# Design review: a minibinder for a bacterial Wzt C-terminal domain

Target, a bacterial Wzt C-terminal domain-containing protein: MTQRPSALPIELVYSILCDDVRLEVGNKLTFVGVFSAIFVPHLPATILKFAVVHHWRGEGTYLSEVRILSPDRKQAIAASHPASFSIPPGGYADNVTIFANVTLPVTGTYVVQTLVNSALFHEQPLPVGLLSEEEARRFPLVPPIGDRVH

Starting binder, 94 residues: MYRYRVVVDGEEYEFESPVPLSPEEVEAEVRNYLRFDEFMRKFDELPRSGIKFIANISIEVEFSDGSVSSSLKMVLHVNGKRITFRASKTLRRR

Predicted starting complex, target first:
């Protein structure tokens, strides 16, 4: 995980990968199925849905973007459109980026990049591996869920 | 923090607020949540139909003396189209 020094008055307090995010009463967030790695029975694999959650403190208005790079960094396998967000003084901002039906072609450590104002701000690894043959047999003969196992 | 436990439409809800809320404000908070939750449930079915998309939800919260303001924006990009949903509220300390 790498966060570069920034001239901007913002701090990324945390960056979380999870299966889903729920908004609770009072604008609280519940992170469902927080993970740090993906294991699948076979590749290529299409992941039904997951989220990248960013919690920001600071002030100002910014443009955020999330990219997922292949392990060799030569391909962006998914990239969000730039989205504007503001951090009110004395407050905070949450950004939830939801990726649906993203295909992971190969094993290896993918890179989840967070860009602010089109400049790289933060990276975190996303290892993707295969289940062993024994682990893969633990799934029933019903259709696979299309999601990862963790 | 102020904790509330309330029954709305036969269901119990529990949440916290950084400011004290009137009974009307407590119910309004629950009903705002229910409206957003209903909106989100409509979108939860899209991935199972095989639709590839990326969505961004931004929640911005400001604390000031005597109030809490929040805004929510959701942007969904599907099939080259952009769909935006917005909501905001301000709660004031009594």
């Amino acid at each position: 995980m790498t966060q570069r020094p920034s001239a901007l008055p913002i701090e990324l307090v945390y960056s979380i990968l999870c299966d889903d995010v729920r908004l609770e009463v009072g604008n609280k967030l519940t992170f469902v199925g927080v993970f740090s790695a993906i294991f699948v029975p076979h590749l290529p694999a299409t992941i039904l849905k997951f989220a990248v959650v960013h919690h920001w403190r600071g002030e100002g208005t910014y443009l955020s973007e999330v990219r997922i790079l292949s392990p060799d960094r030569k391909q962006a396998i998914a990239a969000s459109h730039p989205a504007s967000f503001s951090i009110p003084p004395g407050g905070y901002a949450d950004n939830v980026t939801i990726f649906a039906n993203v295909t992971l072609p190969v094993t290896g450590t993918y890179v989840v990049q967070t860009l602010v104002n089109s400049a790289l701000f933060h990276e975190q690894p996303l290892p993707v591996g295969l289940l062993s043959e024994e682990e893969a047999r633990r799934f029933p003969l019903v259709p696979p869920i299309g999601d990862r196992v963790h | 923090m102020y904790r509330y436990r309330v029954v709305v439409d036969g269901e119990e809800y529990e949440f916290e607020s950084p400011v004290p809320l009137s009974p009307e404000e407590v119910e309004a908070e629950v009903r705002n949540y229910l409206r957003f939750d209903e909106f989100m449930r409509k979108f939860d079915e899209l991935p199972r139909s095989g639709i590839k998309f990326i969505a961004n939800i931004s929640i911005e919260v400001e604390f000031s003396d005597g109030s809490v303001s929040s805004s929510l924006k959701m942007v969904l990009h599907v099939n080259g189209k952009r769909i935006t949903f917005r909501a905001s509220k301000t709660l004031r300390r009594r």

The site centres on a target strand running from Y92 to N101, which binder strand 3 joins through backbone hydrogen bonds. Binder helix 1 lies against target residues 20 to 26 and K49, while strand 4 reaches target N27, H81 and S84. All structures and binding effects described here are computed, and none is an experimental measurement.

Each mutant is made from the best design so far and compared with it. Its edits are carried forward only if it ranks better.

## The paired strand and its surroundings

The first mutant, I54L, alters a strand 3 isoleucine that rests against target S80 and F99. It is a poorer predicted binder, so I54 stays. Leucine touches the same residues, although binder Y33 loses contact with target E24 elsewhere. The local contacts do not explain the decline.

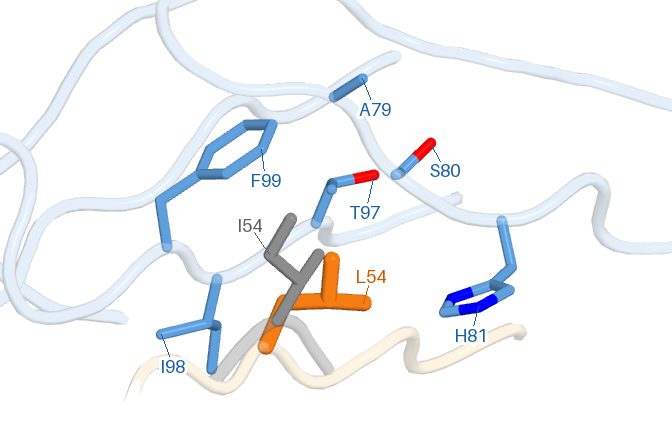
Close-up of I54L, with the old side chain in gray, the new one in orange, and target residues including S80 and F99 in blue. Here and below, any dashes link polar atoms that lie close in one sampled model; the text counts only contacts that most of the models share.

P47A+I59L changes a helix 1 proline with no consistent target contact and a strand 3 isoleucine that touches target L29 and pairs with the backbone of target D94. The modelled interface improves, and both edits are carried forward. A47 meets target L48, and its backbone hydrogen-bonds to target N101. L59 keeps the backbone pairing but now leans on target N27, as does binder V61, and binder N56 gains a hydrogen bond to target T97. Removing proline may let the helix settle against the target, but neither edit is tested alone, so the credit cannot be assigned.

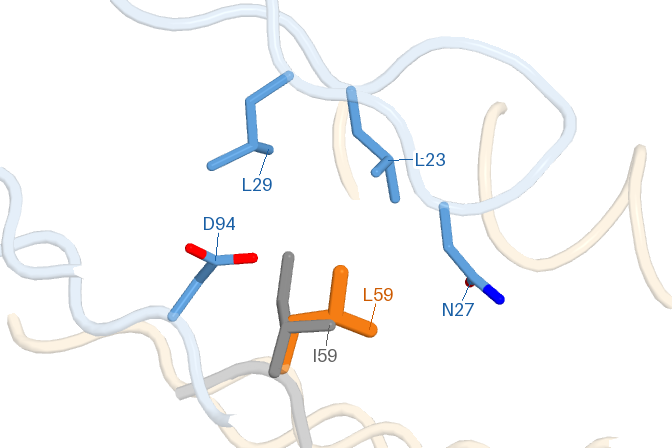
The I59L edit beside target L23, N27, L29 and D94.

F15Y adds a hydroxyl to a strand 2 ring that lies against target V25. The mutant ranks about the same, and F15 is retained. Tyrosine also touches target V25, which suggests that the ring supplies the contact and the hydroxyl adds little.

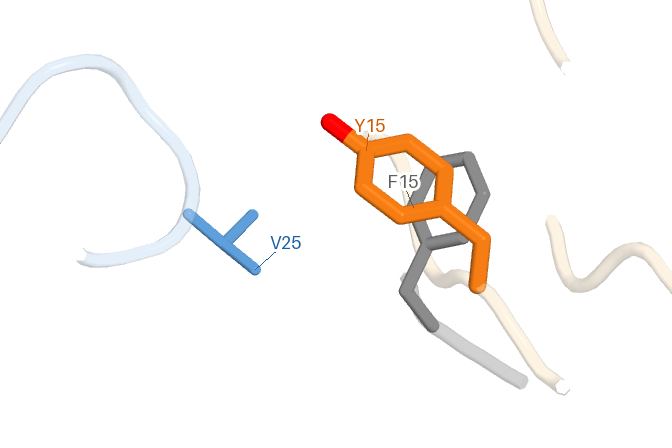
F15Y next to target V25, with the old binder overlaid on the new pose.

I54H puts a polar ring in place of the isoleucine on target S80 and F99. Predicted binding is essentially unchanged. Histidine keeps those contacts and reaches target H81, hydrogen-bonding to its backbone and side chain. Meanwhile, binder K52 and A55 lose their packing against target N101 and I98, respectively. The new bonds may merely offset those losses and the cost of taking a polar group out of water.

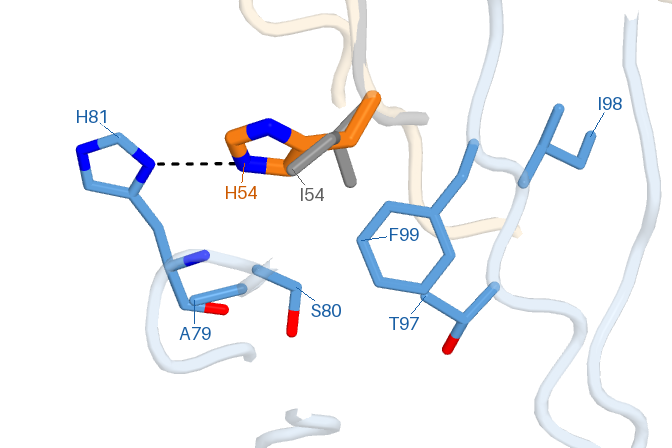
I54H among target residues including S80, H81 and F99.

## Around target I98 to N101

F43Y+F53I edits a helix 1 phenylalanine touching target I98 and a strand 3 phenylalanine that both touches target A100 and pairs with its backbone. The result is level with the best design so far. Y43 hydrogen-bonds to the target backbone at I98, F99 and A100 and extends its packing to target K49 and A100, while I53 preserves the old contacts. Binder A47 and K52 lose packing, and binder D44 is no longer close to the like charge of target D20. Gains and losses may cancel, so extra hydrogen bonds need not mean a better design.

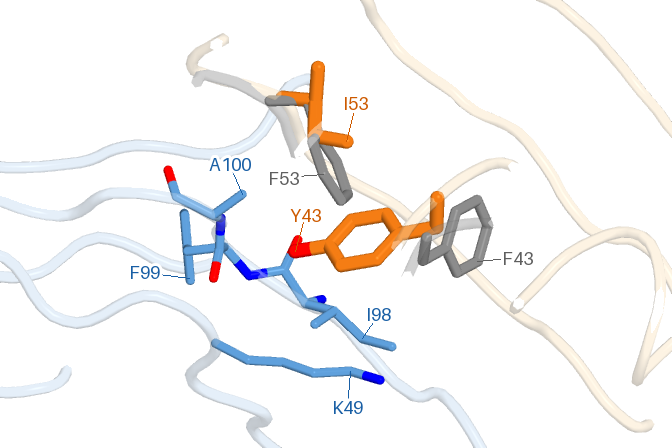
F43Y+F53I with target K49, I98, F99 and A100.

F43Q exchanges the same ring on target I98 for a flexible amide. The ranking hardly moves. Glutamine only grazes target K49 and I98, which suggests that phenylalanine's contact brings little net benefit here.

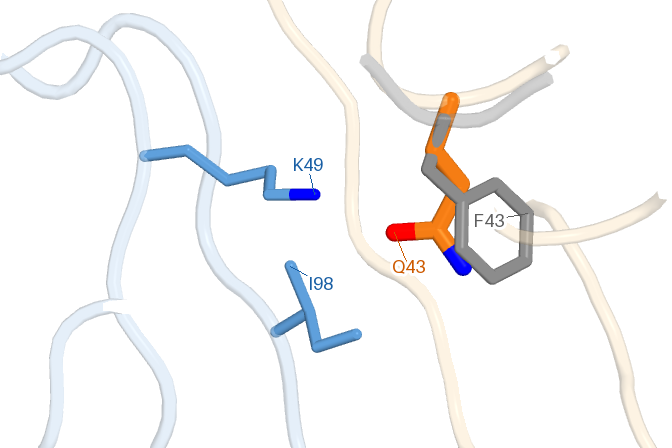
F43Q near target K49 and I98.

I51L+F53M changes a loop isoleucine whose backbone bonds to target N101, together with the phenylalanine at target A100. This is an equivalent predicted binder and is not kept. Both new residues reproduce the old contacts. Nearby, binder F43 and K52 gain contacts while A47 and N56 lose some. The hydrogen bonds at positions 51 and 53 use the binder's main chain, which probably explains their tolerance of other hydrophobic side chains.

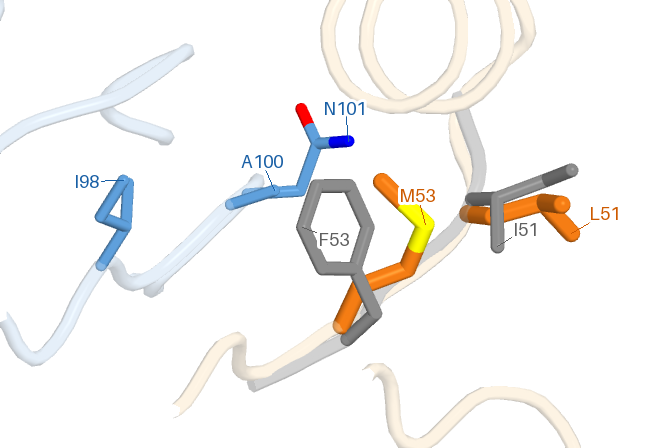
I51L+F53M with target I98, A100 and N101.

## Binder strands 3 and 4

L59P replaces the leucine that touches target N27 and pairs with the backbone of target D94. The mutant is predicted to bind far more weakly, and L59 stays. Proline makes only marginal contact with target L23, L29 and D94, and the backbone bond is gone, as is the bond from binder E29 to target G26. Proline has no amide hydrogen to donate and restricts backbone geometry, so it probably disrupts the pairing between the chains.

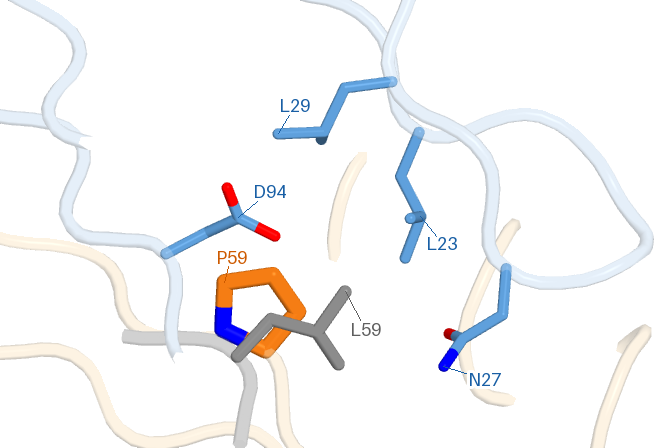
L59P beside target L23, N27, L29 and D94.

H77E places an acid on strand 4, where histidine rests against target H81. By the score, the two designs are comparable. Glutamate keeps that contact and hydrogen-bonds to the backbone and side chain of target H81. Binder I54 gains contact with target A79, binder R82 bonds to the backbone of target P82, and binder N56 leaves target A83. Competition from water may limit the worth of the added bonds.

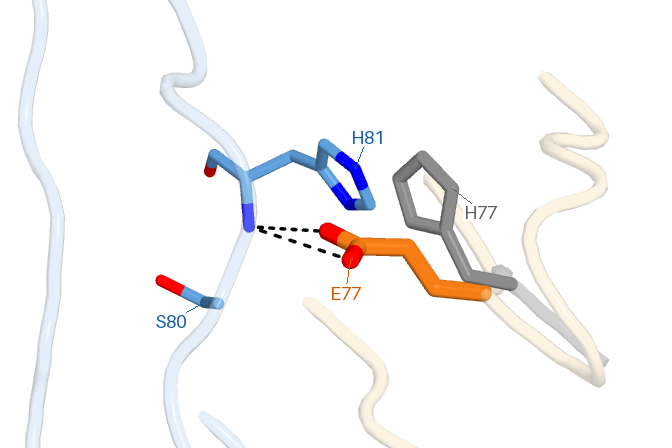
H77E facing target S80 and H81.

K73Q removes the charge from a strand 4 position that hydrogen-bonds to target S84. The modelled interface is neither better nor worse. Glutamine loses the bond and scarcely reaches the serine, so that bond appears dispensable.

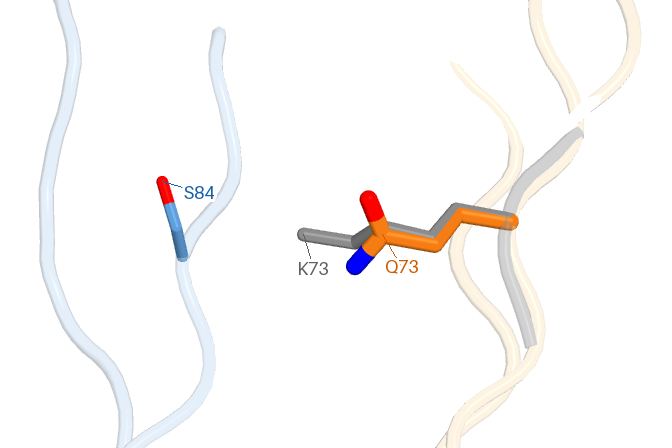
K73Q near target S84.

## Helix 1 and target L23

N32F puts an aromatic ring on helix 1, where asparagine only brushes target L23. The mutant is predicted to bind more tightly and becomes the best design so far. F32 now packs against that leucine. The likely reason is that a large nonpolar side chain can cover a hydrophobic surface that the small amide leaves mostly open.

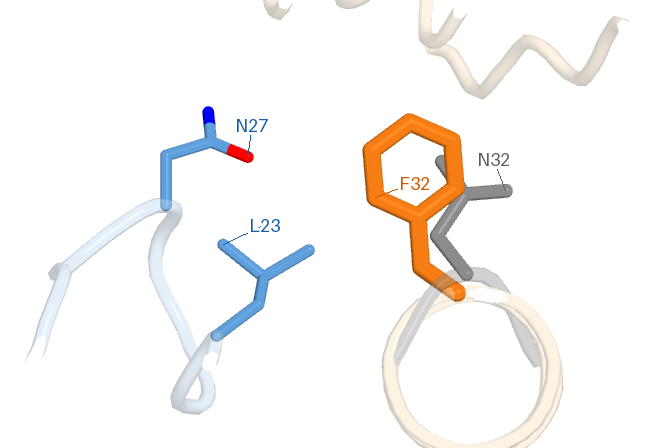
N32F with target L23 and N27.

Y33K changes the neighbouring tyrosine, which also makes only glancing contact with target L23. It ranks about level, and Y33 is retained. Lysine lies along target L23 and E24, bonding to the backbone of the former and forming a salt bridge with the latter. Binder D37 and K73 also gain bonds to the target backbone. The charges are complementary, but desolvating and ordering a flexible lysine may use up the benefit.

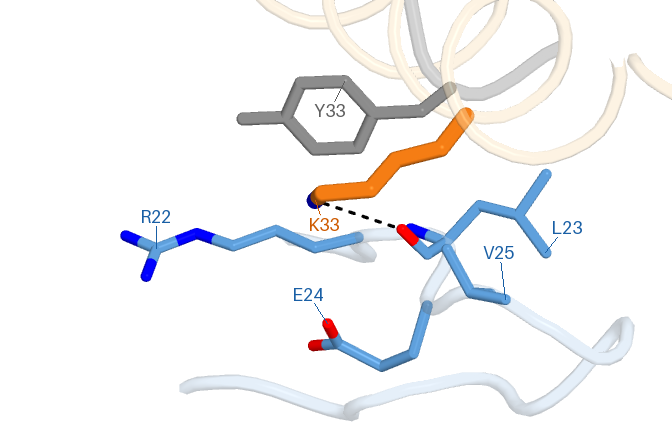
Y33K alongside target R22, L23, E24 and V25.

## Side chains flanking the strand pair

S58N enlarges a strand 3 serine that hydrogen-bonds to target N95. Predicted binding stays much the same. Asparagine keeps the bond and adds contact with target F85. Elsewhere, binder A47 gains target K49 while binder L59 loses target N27. Either small polar residue seems adequate at this position.

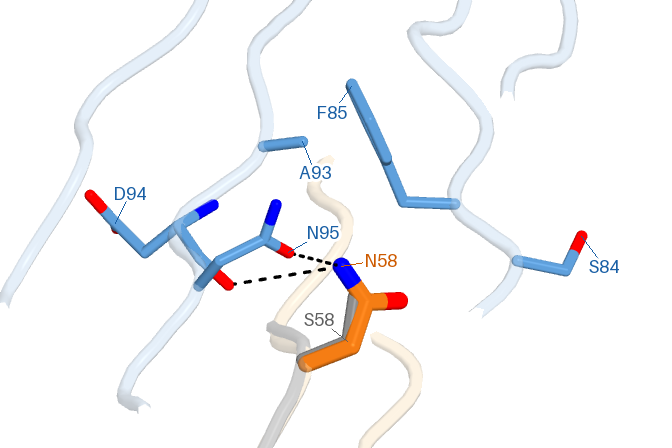
S58N among target residues including F85 and N95.

K52N shortens a loop lysine that lies against target N101. The ranking shows no real change. Asparagine hydrogen-bonds to the target backbone at A100 and N101, and binder K73 gains a bond to the backbone of target S84. Exchanging packing for polar bonds appears to be an even trade in this loop.

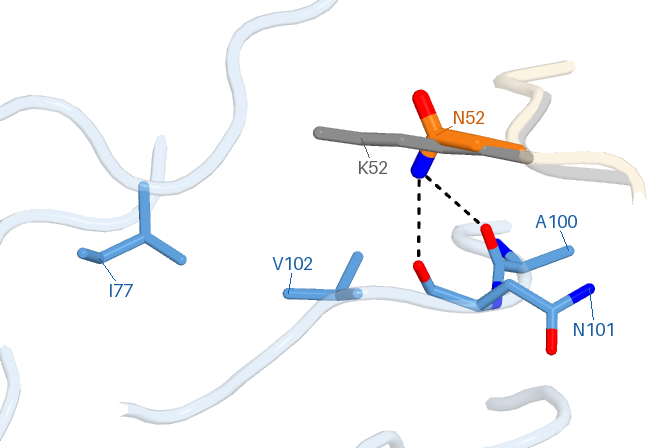
K52N with target I77, A100, N101 and V102.

F43L swaps the helix 1 ring on target I98 for a smaller aliphatic side chain. The mutant is superior by the score, and the edit is carried forward. Leucine still touches target I98, and binder A47 gains contact with target K49, although binder S58 loses its bond to target N95 and binder V61 its contact with target N27. The contacts alone do not account for the gain. One reading that fits the earlier tyrosine and glutamine variants is that this spot suits a compact nonpolar group, with rings being bulky and an amide too polar.

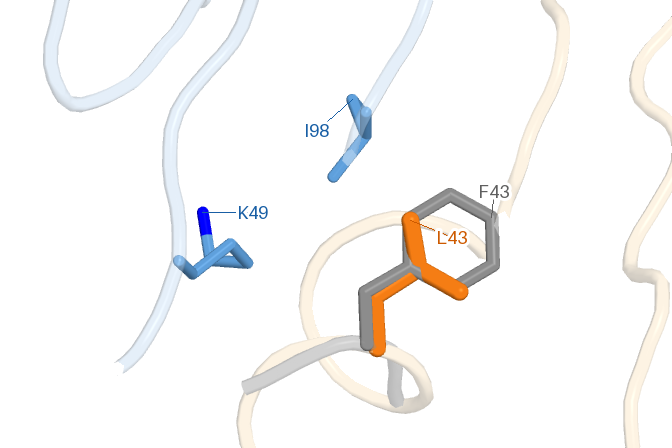
F43L beside target K49 and I98.

D44Q+S58N edits a helix 1 aspartate that forms a salt bridge with target K49 but sits near the negative target D20, along with a serine that now only skims target S84, F85, D94 and N95. The mutant ranks alongside the best design so far and is not kept. Q44 touches and hydrogen-bonds to target K49, while N58 meets target F85 and bonds to target N95. Neutralizing position 44 removes an attraction and a repulsion together, which may balance out.

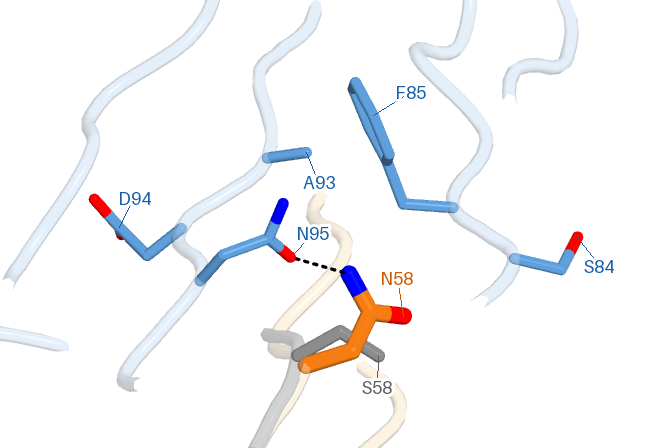
The S58N edit of D44Q+S58N, with target S84, F85, A93, D94 and N95.

H77D substitutes a short acid for the histidine that, in this design, both touches and hydrogen-bonds to target H81. Expected binding is about the same, so H77 stays. Aspartate hardly reaches target H81, but binder R82 comes into contact with it, and binder N56 and S58 bond to target T97 and N95, respectively. Taken with H77E, this suggests that little depends on the contact from position 77.

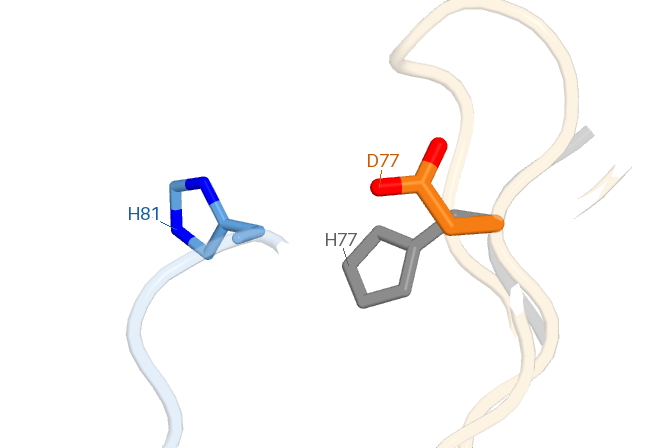
H77D near target H81.

## The interface as a whole

The best design overall carries N32F+F43L+P47A+I59L. It ranks far better than the start, and its interface is predicted with confidence.

Its sequence: MYRYRVVVDGEEYEFESPVPLSPEEVEAEVRFYLRFDEFMRKLDELARSGIKFIANISLEVEFSDGSVSSSLKMVLHVNGKRITFRASKTLRRR

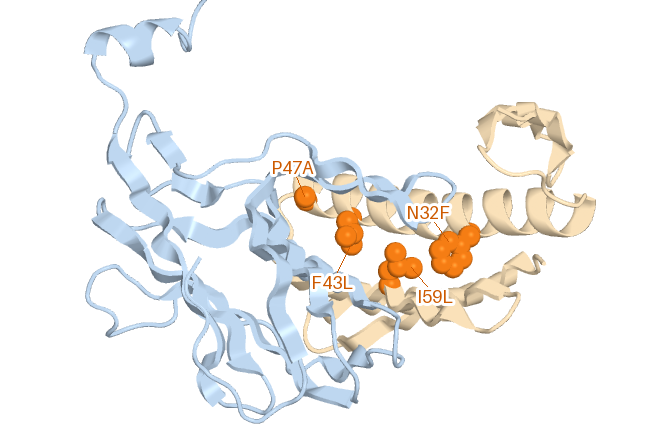
The whole final complex, with the target in pale blue, the binder in pale orange and the side chains that differ from the start as orange spheres.

The predictions favor a binder that extends the target's sheet without interruption. Binder positions 53, 55, 57, 59 and 61 pair with target A100, I98, V96, D94 and Y92, respectively, and the binder backbone at 47 and 51 bonds to target N101. Hydrophobic side chains line this strand, with some freedom of choice at 53 and at loop position 51. Alanine at 47 and leucine at 59 are favored as a pair.

On helix 1, the predictions favor nonpolar side chains sized to their partners: phenylalanine at 32, joining binder F36 on target L23, and leucine at 43, joining binder M40 on target I98. Binder positions 33, 44, 52, 58, 73 and 77 accept the polar alternatives tried, but added hydrogen bonds or salt bridges there bring no clear predicted gain. The edits to avoid are leucine in place of isoleucine at 54 and, above all, proline at 59 within the paired strand.